# Shaping a nanobody against a Methylobacterium DUF6894 protein

The target, a DUF6894 domain-containing protein from Methylobacterium: MPRFFIDTDDSAHVIIDEDGAEYRDLASAEDMAMRTLPEMAQSRHPARNWREISATVRDEAGVIRFRASLALTVERVRLDRNAPEKAAA

The starting nanobody (VHH): QVQLVESGGGLVQAGGSLRLSCAASGALSDLVIVTWFRQAPGKEREFVAAVDSDESLITYLPSVKGRFTISRDNAKNTVYLQMSSLKPEDTAVYYCGGHKGILSYFRNNPDYWGQGTQVTVSS

Predicted complex (target, then binder):
Amino acid sequence: MPRFFIDTDDSAHVIIDEDGAEYRDLASAEDMAMRTLPEMAQSRHPARNWREISATVRDEAGVIRFRASLALTVERVRLDRNAPEKAAA
Amino acid sequence: QVQLVESGGGLVQAGGSLRLSCAASGALSDLVIVTWFRQAPGKEREFVAAVDSDESLITYLPSVKGRFTISRDNAKNTVYLQMSSLKPEDTAVYYCGGHKGILSYFRNNPDYWGQGTQVTVSS
């Protein structure tokens, strides 16, 4: 079974896979990498307006074979509780 | 909720074989990856082998590759570690760990642990 390395970046920490694992094929490693994205997204929500998470598959030669990412954009809507309500037309 | 119970440990002479079992009390299918670890006295817990739900991922500690075989029987809710050509250095308590997600596997931090089974290899 071929060996692949899956690196993850959750915006706060980059974890480089130094040991790798043996997978049936590249598609199996790609699937594993893609499935980490929702797990990273479920972790603690950042207090920032933008976040990108990614998972990268490298082969034994160090060549990047696959990368998947998710981008989170946050808009914080402020309501000024002490300000008069705007008149709507 | 999954409980893991290891069995099959014991005393064996160098060159011998043992088969460890990790039986799950819940649905093994709730675990994405099952991992075997070992801990010798005075040493840190060490990764040994891992297998995912359909055996698309199977990997081993380099020092046991070729001697140990991990396998998974979903119908029996059990993961096995077949150990052969055992050496005194393999003496340890062997633990199985269950991962609900892939990140816990990458971090070597299983969500569920068994109580362990002792393997002793005499020279």
């Amino acid at each position: 079974m071929p060996r692949f390395f899956i690196d993850t970046d959750d915006s706060a920490h980059v974890i480089i896979d130094e040991d790798g694992a043996e997978y049936r094929d590249l598609a199996s490693a790609e699937d594993m990498a893609m499935r980490t994205l929702p797990e990273m997204a479920q972790s603690r929500h950042p207090a920032r307006n933008w976040r990108e998470i990614s998972a990268t598959v490298r082969d034994e030669a160090g060549v990047i074979r696959f990368r998947a990412s998710l981008a989170l954009t946050v808009e914080r809507v402020r309501l000024d509780r002490n300000a008069p309500e705007k008149a709507a037309a | 909720q999954v409980q893991l119970v290891e069995s099959g440990g014991g005393l064996v002479q160098a060159g011998g074989s043992l088969r460890l079992s990790c039986a799950a009390s819940g649905a093994l299918s709730d675990l994405v990856i099952v991992t075997w670890f070992r801990q010798a006295p005075g040493k840190e817990r060490e990764f040994v082998a891992a297998v995912d739900s359909d055996e698309s991922l199977i990997t081993y500690l380099p020092s046991v590759k070729g001697r140990f075989t991990i396998s998974r029987d979903n119908a029996k809710n059990t993961v096995y570690l077949q150990m052969s050509s055992l050496k005194p250095e393999d003496t340890a308590v062997y633990y199985c760990g269950g991962h609900k997600g892939i990140l816990s596997y990458f971090r070597n931090n299983p969500d569920y642990w068994g109580q362990g089974t002792q393997v002793t290899v005499s020279s």

The site on the target combines a helical face (Met32, Arg35, Thr36, Glu39, Met40), the strand residues Ile6 and Thr8, and loops that include Ala21 through Arg24. In the starting design, the binder's CDR2 loop pairs its backbone with target Glu22 and Arg24, while its CDR3 loop lays Ile102, Leu103 and Phe106 against the helix and strand. Numbering runs sequentially along each chain and follows no antibody scheme.

The structures and binding effects described here are all computed, so they are plausible estimates and not measurements. Each round alters the working design, meaning the best one so far, and its substitutions carry forward only if they improve on it.

## 1. Positions 57 and 107

Leu57 to Trp, together with Arg107 to Tyr, scores below the starting design. In CDR2, Trp57 keeps leucine's contacts with target Ala21, Tyr23 and Met32 and adds a hydrogen bond to Tyr23. In CDR3, Tyr107 trades a salt bridge with target Asp10 for contact with Ile15. Binder Asp52 gains a salt bridge to target Arg35, but binder Asp54 loses its backbone hydrogen bond to target Arg24. Either substitution could be responsible for the loss.

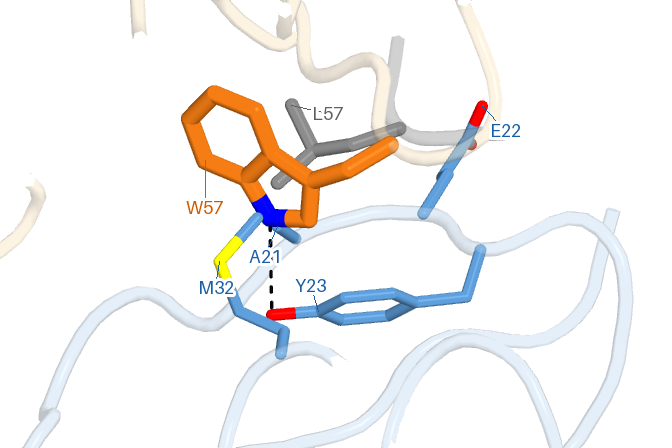
Leu57 to Trp, with the old side chain in gray, the new one in orange, and target Ala21, Glu22, Tyr23 and Met32 in blue. In every panel, a dashed line is a polar contact in that particular model; the text follows the consensus of the predictions, so the two can differ.

## 2. Position 106

Phe106 to Tyr in CDR3 brings a predicted loss. Phenylalanine rests against target Ile6, Thr8 and Thr36, whereas tyrosine retains only Ile6. The added hydroxyl probably fits poorly here, since burying a polar group is costly without a hydrogen-bonding partner.

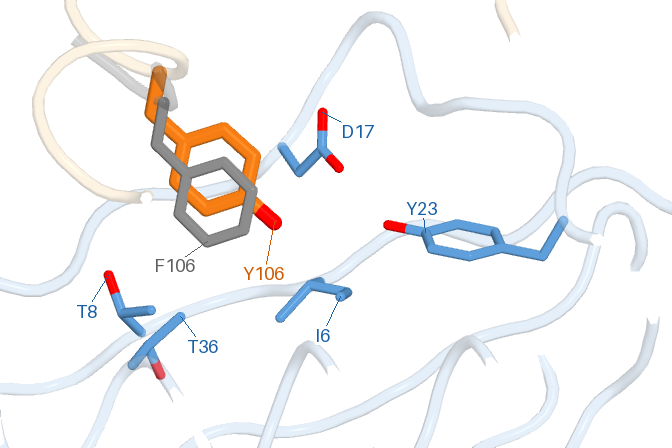
Phe106 to Tyr beside target Ile6, Thr8, Asp17, Tyr23 and Thr36.

## 3. Positions 58 and 102

With Ile58 to Leu and Ile102 to Phe, the modelled interaction gets weaker. Leu58 preserves CDR2's contact with target Met1 and its backbone pairing with Glu22. Phe102 stays on target Met32 and Thr36 but leaves Arg35, and binder Phe106 slips off target Thr8. The ring may be too bulky for this spot on the helix, although the two substitutions are not tested separately.

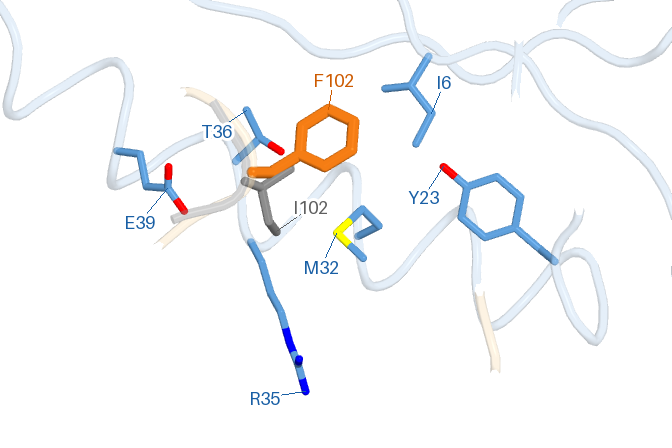
Ile102 to Phe among target residues including Met32, Arg35, Thr36 and Glu39.

## 4. Positions 56 and 106

Combining Ser56 to Pro with Phe106 to Tyr scores far below the working design. No reliable binding arrangement emerges, so new contacts cannot be read. Tyr106 alone costs less, which suggests that proline adds harm. Ser56 pairs its backbone with that of target Arg24, and proline, rigid and lacking an amide hydrogen, could disrupt this pairing.

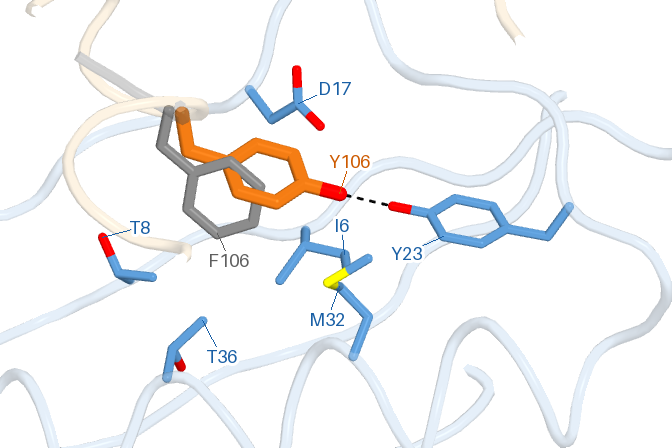
Phe106 to Tyr with target residues including Ile6, Thr8, Met32 and Thr36.

## 5. Position 102

Ile102 to Thr leaves the score essentially unchanged, so isoleucine stays. Threonine still lies against target Met32 and Arg35 and keeps the backbone hydrogen bond to Glu39, while adding hydrogen bonds to Thr36 and Glu39. Both side chains branch at the beta carbon, and that shared shape may explain why this polar residue is tolerated.

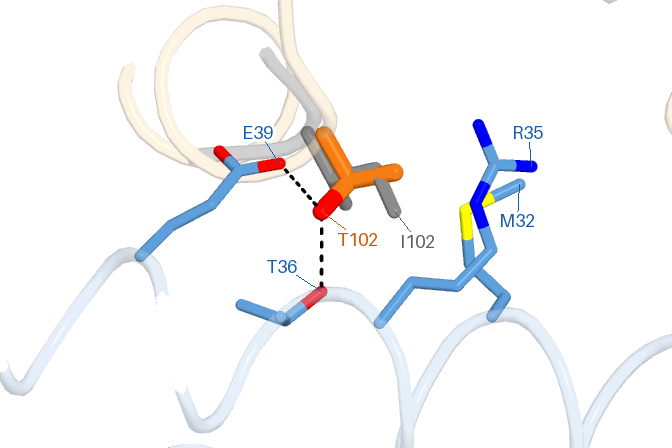
Ile102 to Thr beside target Met32, Arg35, Thr36 and Glu39.

## 6. Positions 57 and 106

Leu57 to Gln plus Phe106 to Tyr produces a large predicted loss. The binder can no longer be placed with confidence. Because the drop exceeds that of Tyr106 alone, glutamine probably contributes: its polar amide may be a poor replacement for leucine against target Ala21, Tyr23 and Met32.

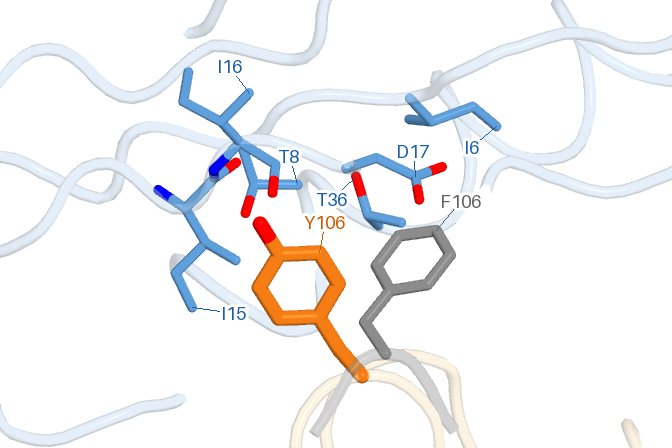
Phe106 to Tyr, with the variant laid onto the earlier design's pose, near target Ile6, Thr8, Ile15, Ile16, Asp17 and Thr36.

## 7. Position 106

Phe106 to His is inferior by the score. Histidine only grazes target Ile6, Thr8 and Thr36, where phenylalanine sits snugly. An aromatic ring is apparently not enough when it is smaller and more polar.

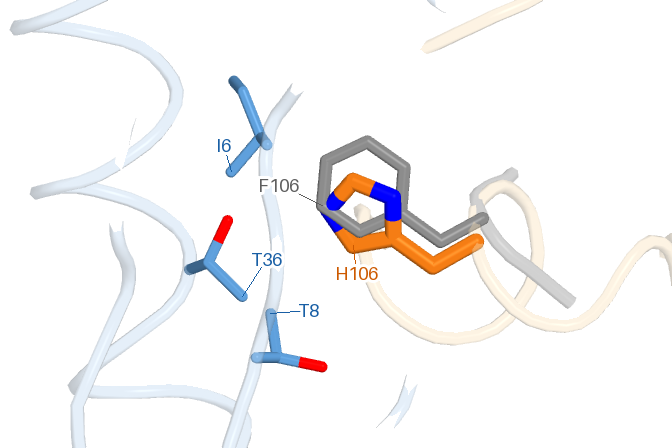
Phe106 to His beside target Ile6, Thr8 and Thr36.

## 8. Position 55

Glu55 to Gln in CDR2 scores about level with the working design and is not kept. Glutamate makes little contact with target Met1 and Arg24, while Gln55 forms a backbone hydrogen bond to Arg24. The negative charge seems to matter little at this peripheral position.

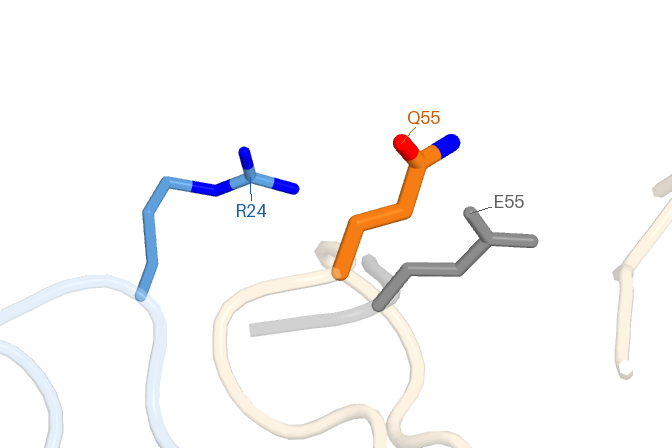
Glu55 to Gln next to target Arg24.

## 9. Positions 52 and 102

Asp52 to Leu and Ile102 to Val together make no appreciable difference to the score, and neither carries forward. CDR2 position 52 only brushes target Met32 before, and Met32 and Arg35 after. Val102 reproduces isoleucine's contacts with target Met32, Arg35, Thr36 and Glu39, again consistent with a preference for beta branching.

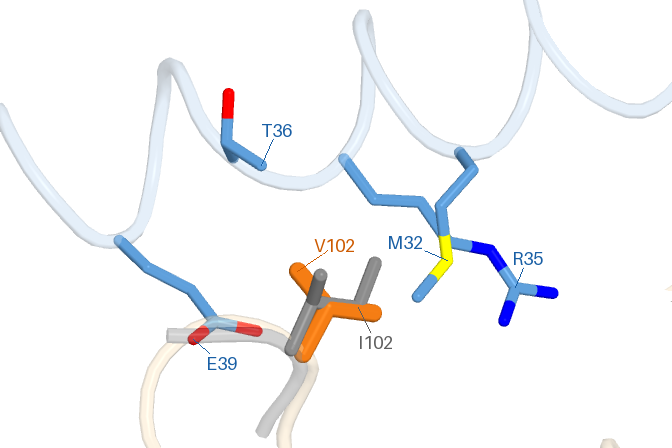
Ile102 to Val beside target Met32, Arg35, Thr36 and Glu39.

## 10. Positions 59 and 102

Pairing Thr59 to Ile with Ile102 to Val weakens the modelled interaction. The predicted complex is too uncertain for its contacts to explain why. Valine is tolerated in round 9, so suspicion falls on replacing CDR2's Thr59, which touches target Ala21, but that substitution is not isolated.

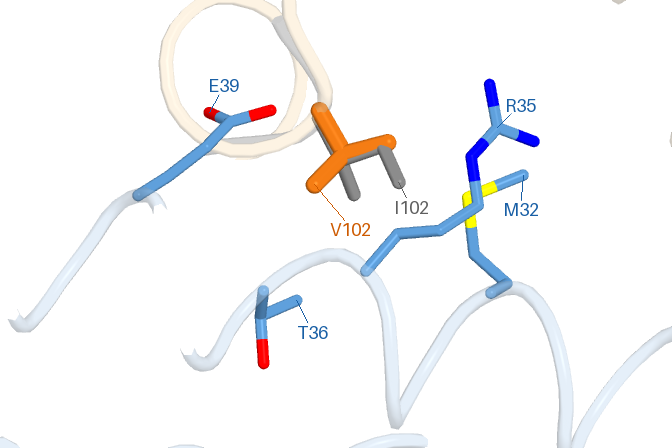
Ile102 to Val with target Met32, Arg35, Thr36 and Glu39.

## 11. Position 57

Leu57 to Met scores above the starting design and becomes part of the working design. Methionine meets the same target residues as leucine, Ala21, Tyr23 and Met32, so the contacts alone do not explain the gain. Its flexible, unbranched side chain may settle more comfortably on this hydrophobic patch.

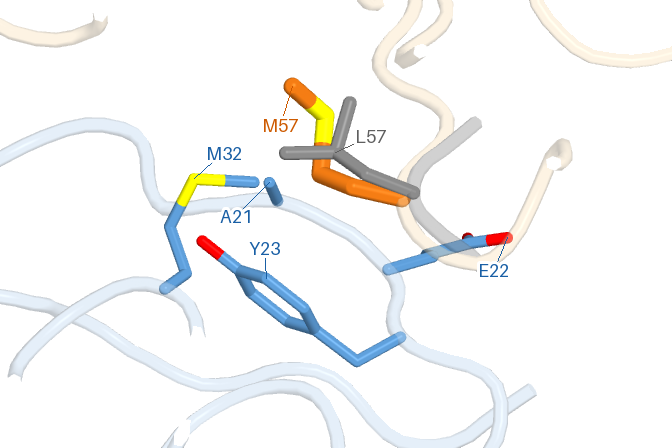
Leu57 to Met beside target Ala21, Glu22, Tyr23 and Met32.

## 12. Position 103

Leu103 to Ile is roughly neutral against the new working design, and leucine remains. Both isomers cover target Thr36, Glu39 and Met40 and make a backbone hydrogen bond to Glu39. Binder Thr59 gains a hydrogen bond to the backbone of target Gly20, without evident benefit. This part of the helix appears to accept either aliphatic shape.

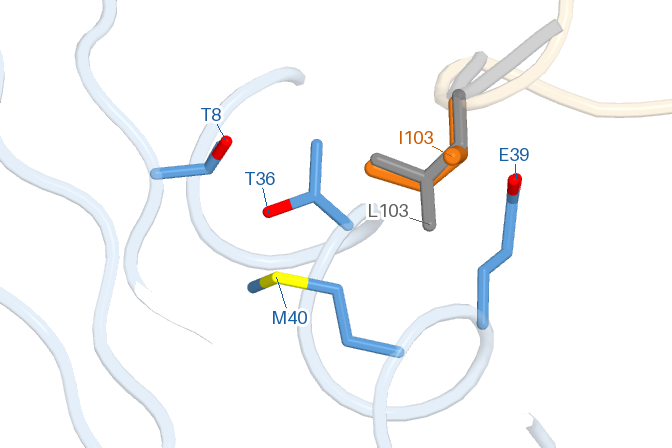
Leu103 to Ile beside target Thr8, Thr36, Glu39 and Met40.

## 13. Position 106

Phe106 to Val gives a predicted loss. In the working design the ring touches target Ile6 and Thr8, whereas valine meets Asp17 instead. Among other shifts, binder Leu103 exchanges packing on target Glu39 for Thr8, and binder Asp54 loses its backbone hydrogen bond to target Arg24. Valine is hydrophobic but may be too short to reach target Ile6.

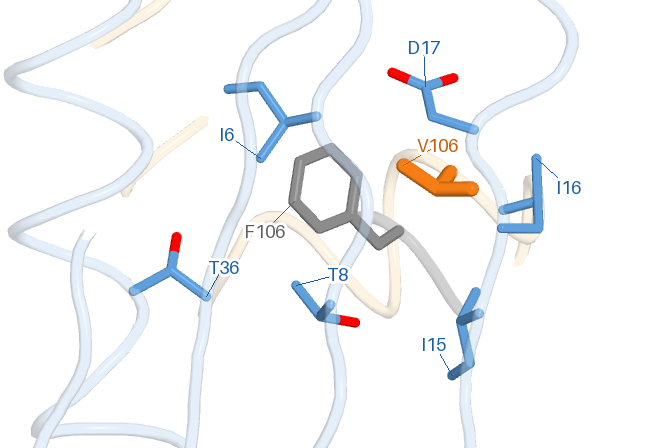
Phe106 to Val among target residues including Ile6, Thr8 and Asp17.

## 14. Positions 102 and 103

Ile102 to Asp with Leu103 to Lys is far inferior by the score. The prediction yields no dependable placement of the binder. The original residues cover the target helix from Met32 to Met40, and charges there would be costly to strip of water. Nearby target Arg35 and Glu39 offer opposite charges, but apparently do not compensate.

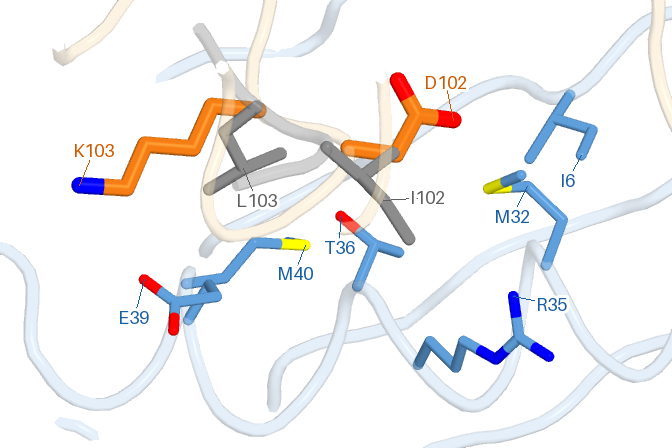
Ile102 to Asp and Leu103 to Lys with target Ile6, Met32, Arg35, Thr36, Glu39 and Met40.

## 15. Position 102

After Ile102 to Asn, the modelled interaction gets much weaker. Asparagine gives up isoleucine's hold on target Met32 and Arg35 and merely skims Thr36, Glu39 and Met40. Binder Leu103 also moves off target Glu39 and Met40 toward Met32, and neither position keeps its backbone hydrogen bond to Glu39. Since threonine is tolerated, the likely problem is polarity combined with the loss of beta branching.

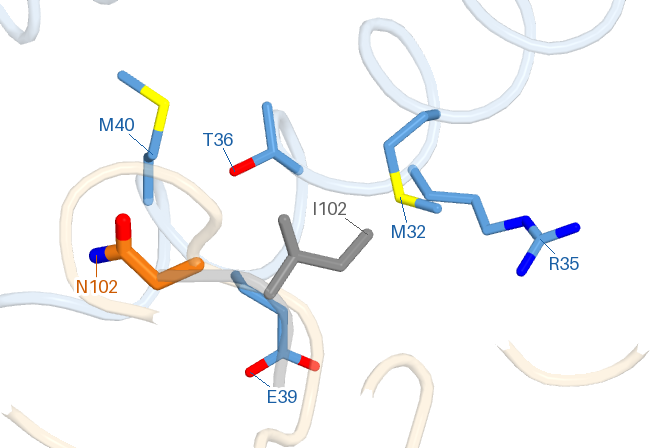
Ile102 to Asn beside target Met32, Arg35, Thr36, Glu39 and Met40.

## 16. Positions 59 and 106

Thr59 to Ile and Phe106 to Trp together score far below the working design. Ile59 still touches target Ala21, and Trp106 adds target Thr36 to phenylalanine's Ile6 and Thr8, while binder Leu103 loses Thr36. The larger ring may crowd Leu103, and Ile59 is already suspect, but these modest contact changes do not account for so large a drop.

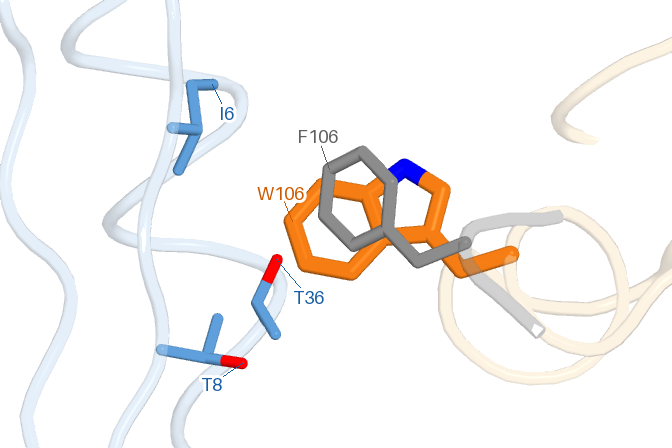
Phe106 to Trp beside target Ile6, Thr8 and Thr36.

## 17. Position 101

Gly101 to Leu in CDR3 brings a predicted gain and joins Met57 in the working design. Glycine hardly reaches target Glu39, whereas leucine rests against it. Binder Leu103 also gains contact with target Thr8, and binder Phe106 with target Asp17. Even glutamate has methylene groups to pack against, so leucine plausibly fills unused space, and it may also steady the loop.

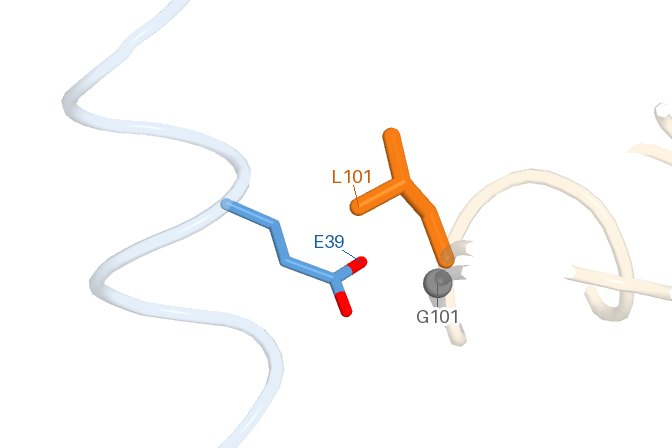
Gly101 to Leu next to target Glu39.

## 18. Positions 105 and 106

Tyr105 to Phe with Phe106 to Leu is superior by the score, and both are kept. Tyr105 makes only glancing contact with target Ala21, while Phe105 settles onto it. Leu106 retains target Ile6 but releases Asp17, and binder Met57 loses contact with target Met32. Leucine may be long enough to reach the strand while leaving room for Phe105, though the gain can be credited only to the pair.

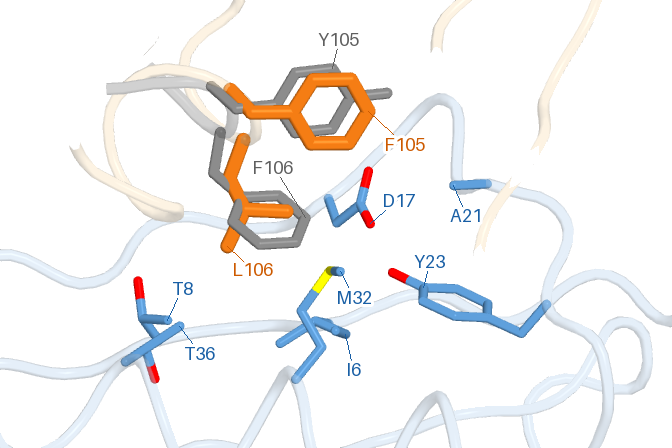
Tyr105 to Phe and Phe106 to Leu among target residues including Ile6, Asp17, Ala21 and Tyr23.

## The final design

The best design overall: QVQLVESGGGLVQAGGSLRLSCAASGALSDLVIVTWFRQAPGKEREFVAAVDSDESMITYLPSVKGRFTISRDNAKNTVYLQMSSLKPEDTAVYYCGGHKLILSFLRNNPDYWGQGTQVTVSS

It carries Leu57 to Met, Gly101 to Leu, Tyr105 to Phe and Phe106 to Leu. It scores far above the start, and its interface is predicted with confidence.

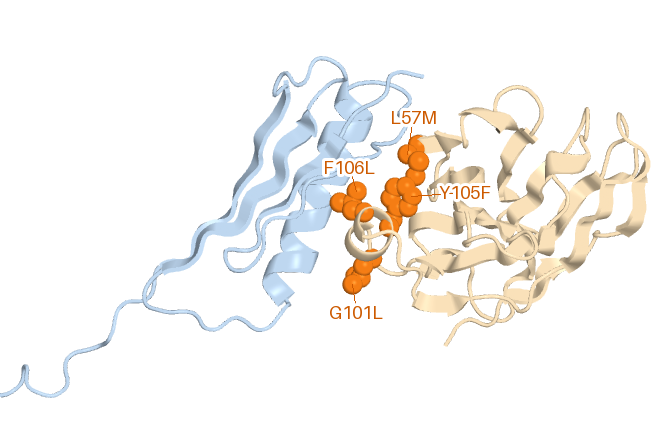
The whole final complex, with the target in pale blue, the binder in pale orange and the side chains that differ from the start as orange spheres.

## What this target wants from a binder

The predictions favor backbone pairing surrounded by well-fitted nonpolar side chains. In CDR2, Ser56 and Ile58 pair with the backbone of target Arg24 and Glu22, supported by a salt bridge from framework Lys65 to target Glu22. Methionine is the favored residue among those tried at 57, against target Ala21 and Tyr23, and binder Thr59 appears worth keeping.

In CDR3, the predictions favor leucine at 101 against target Glu39, a compact beta-branched residue at 102, and leucine or isoleucine at 103 along the helix. Position 106 appears to need a nonpolar side chain that reaches target Ile6, with leucine scoring best when accompanied by Phe105.

They disfavor asparagine at 102, the charged pair at 102 and 103, and tyrosine, histidine or valine at 106. Pro56, Gln57, Trp57, Ile59, Phe102 and Trp106 also look risky in the binder, although each appears only alongside another substitution.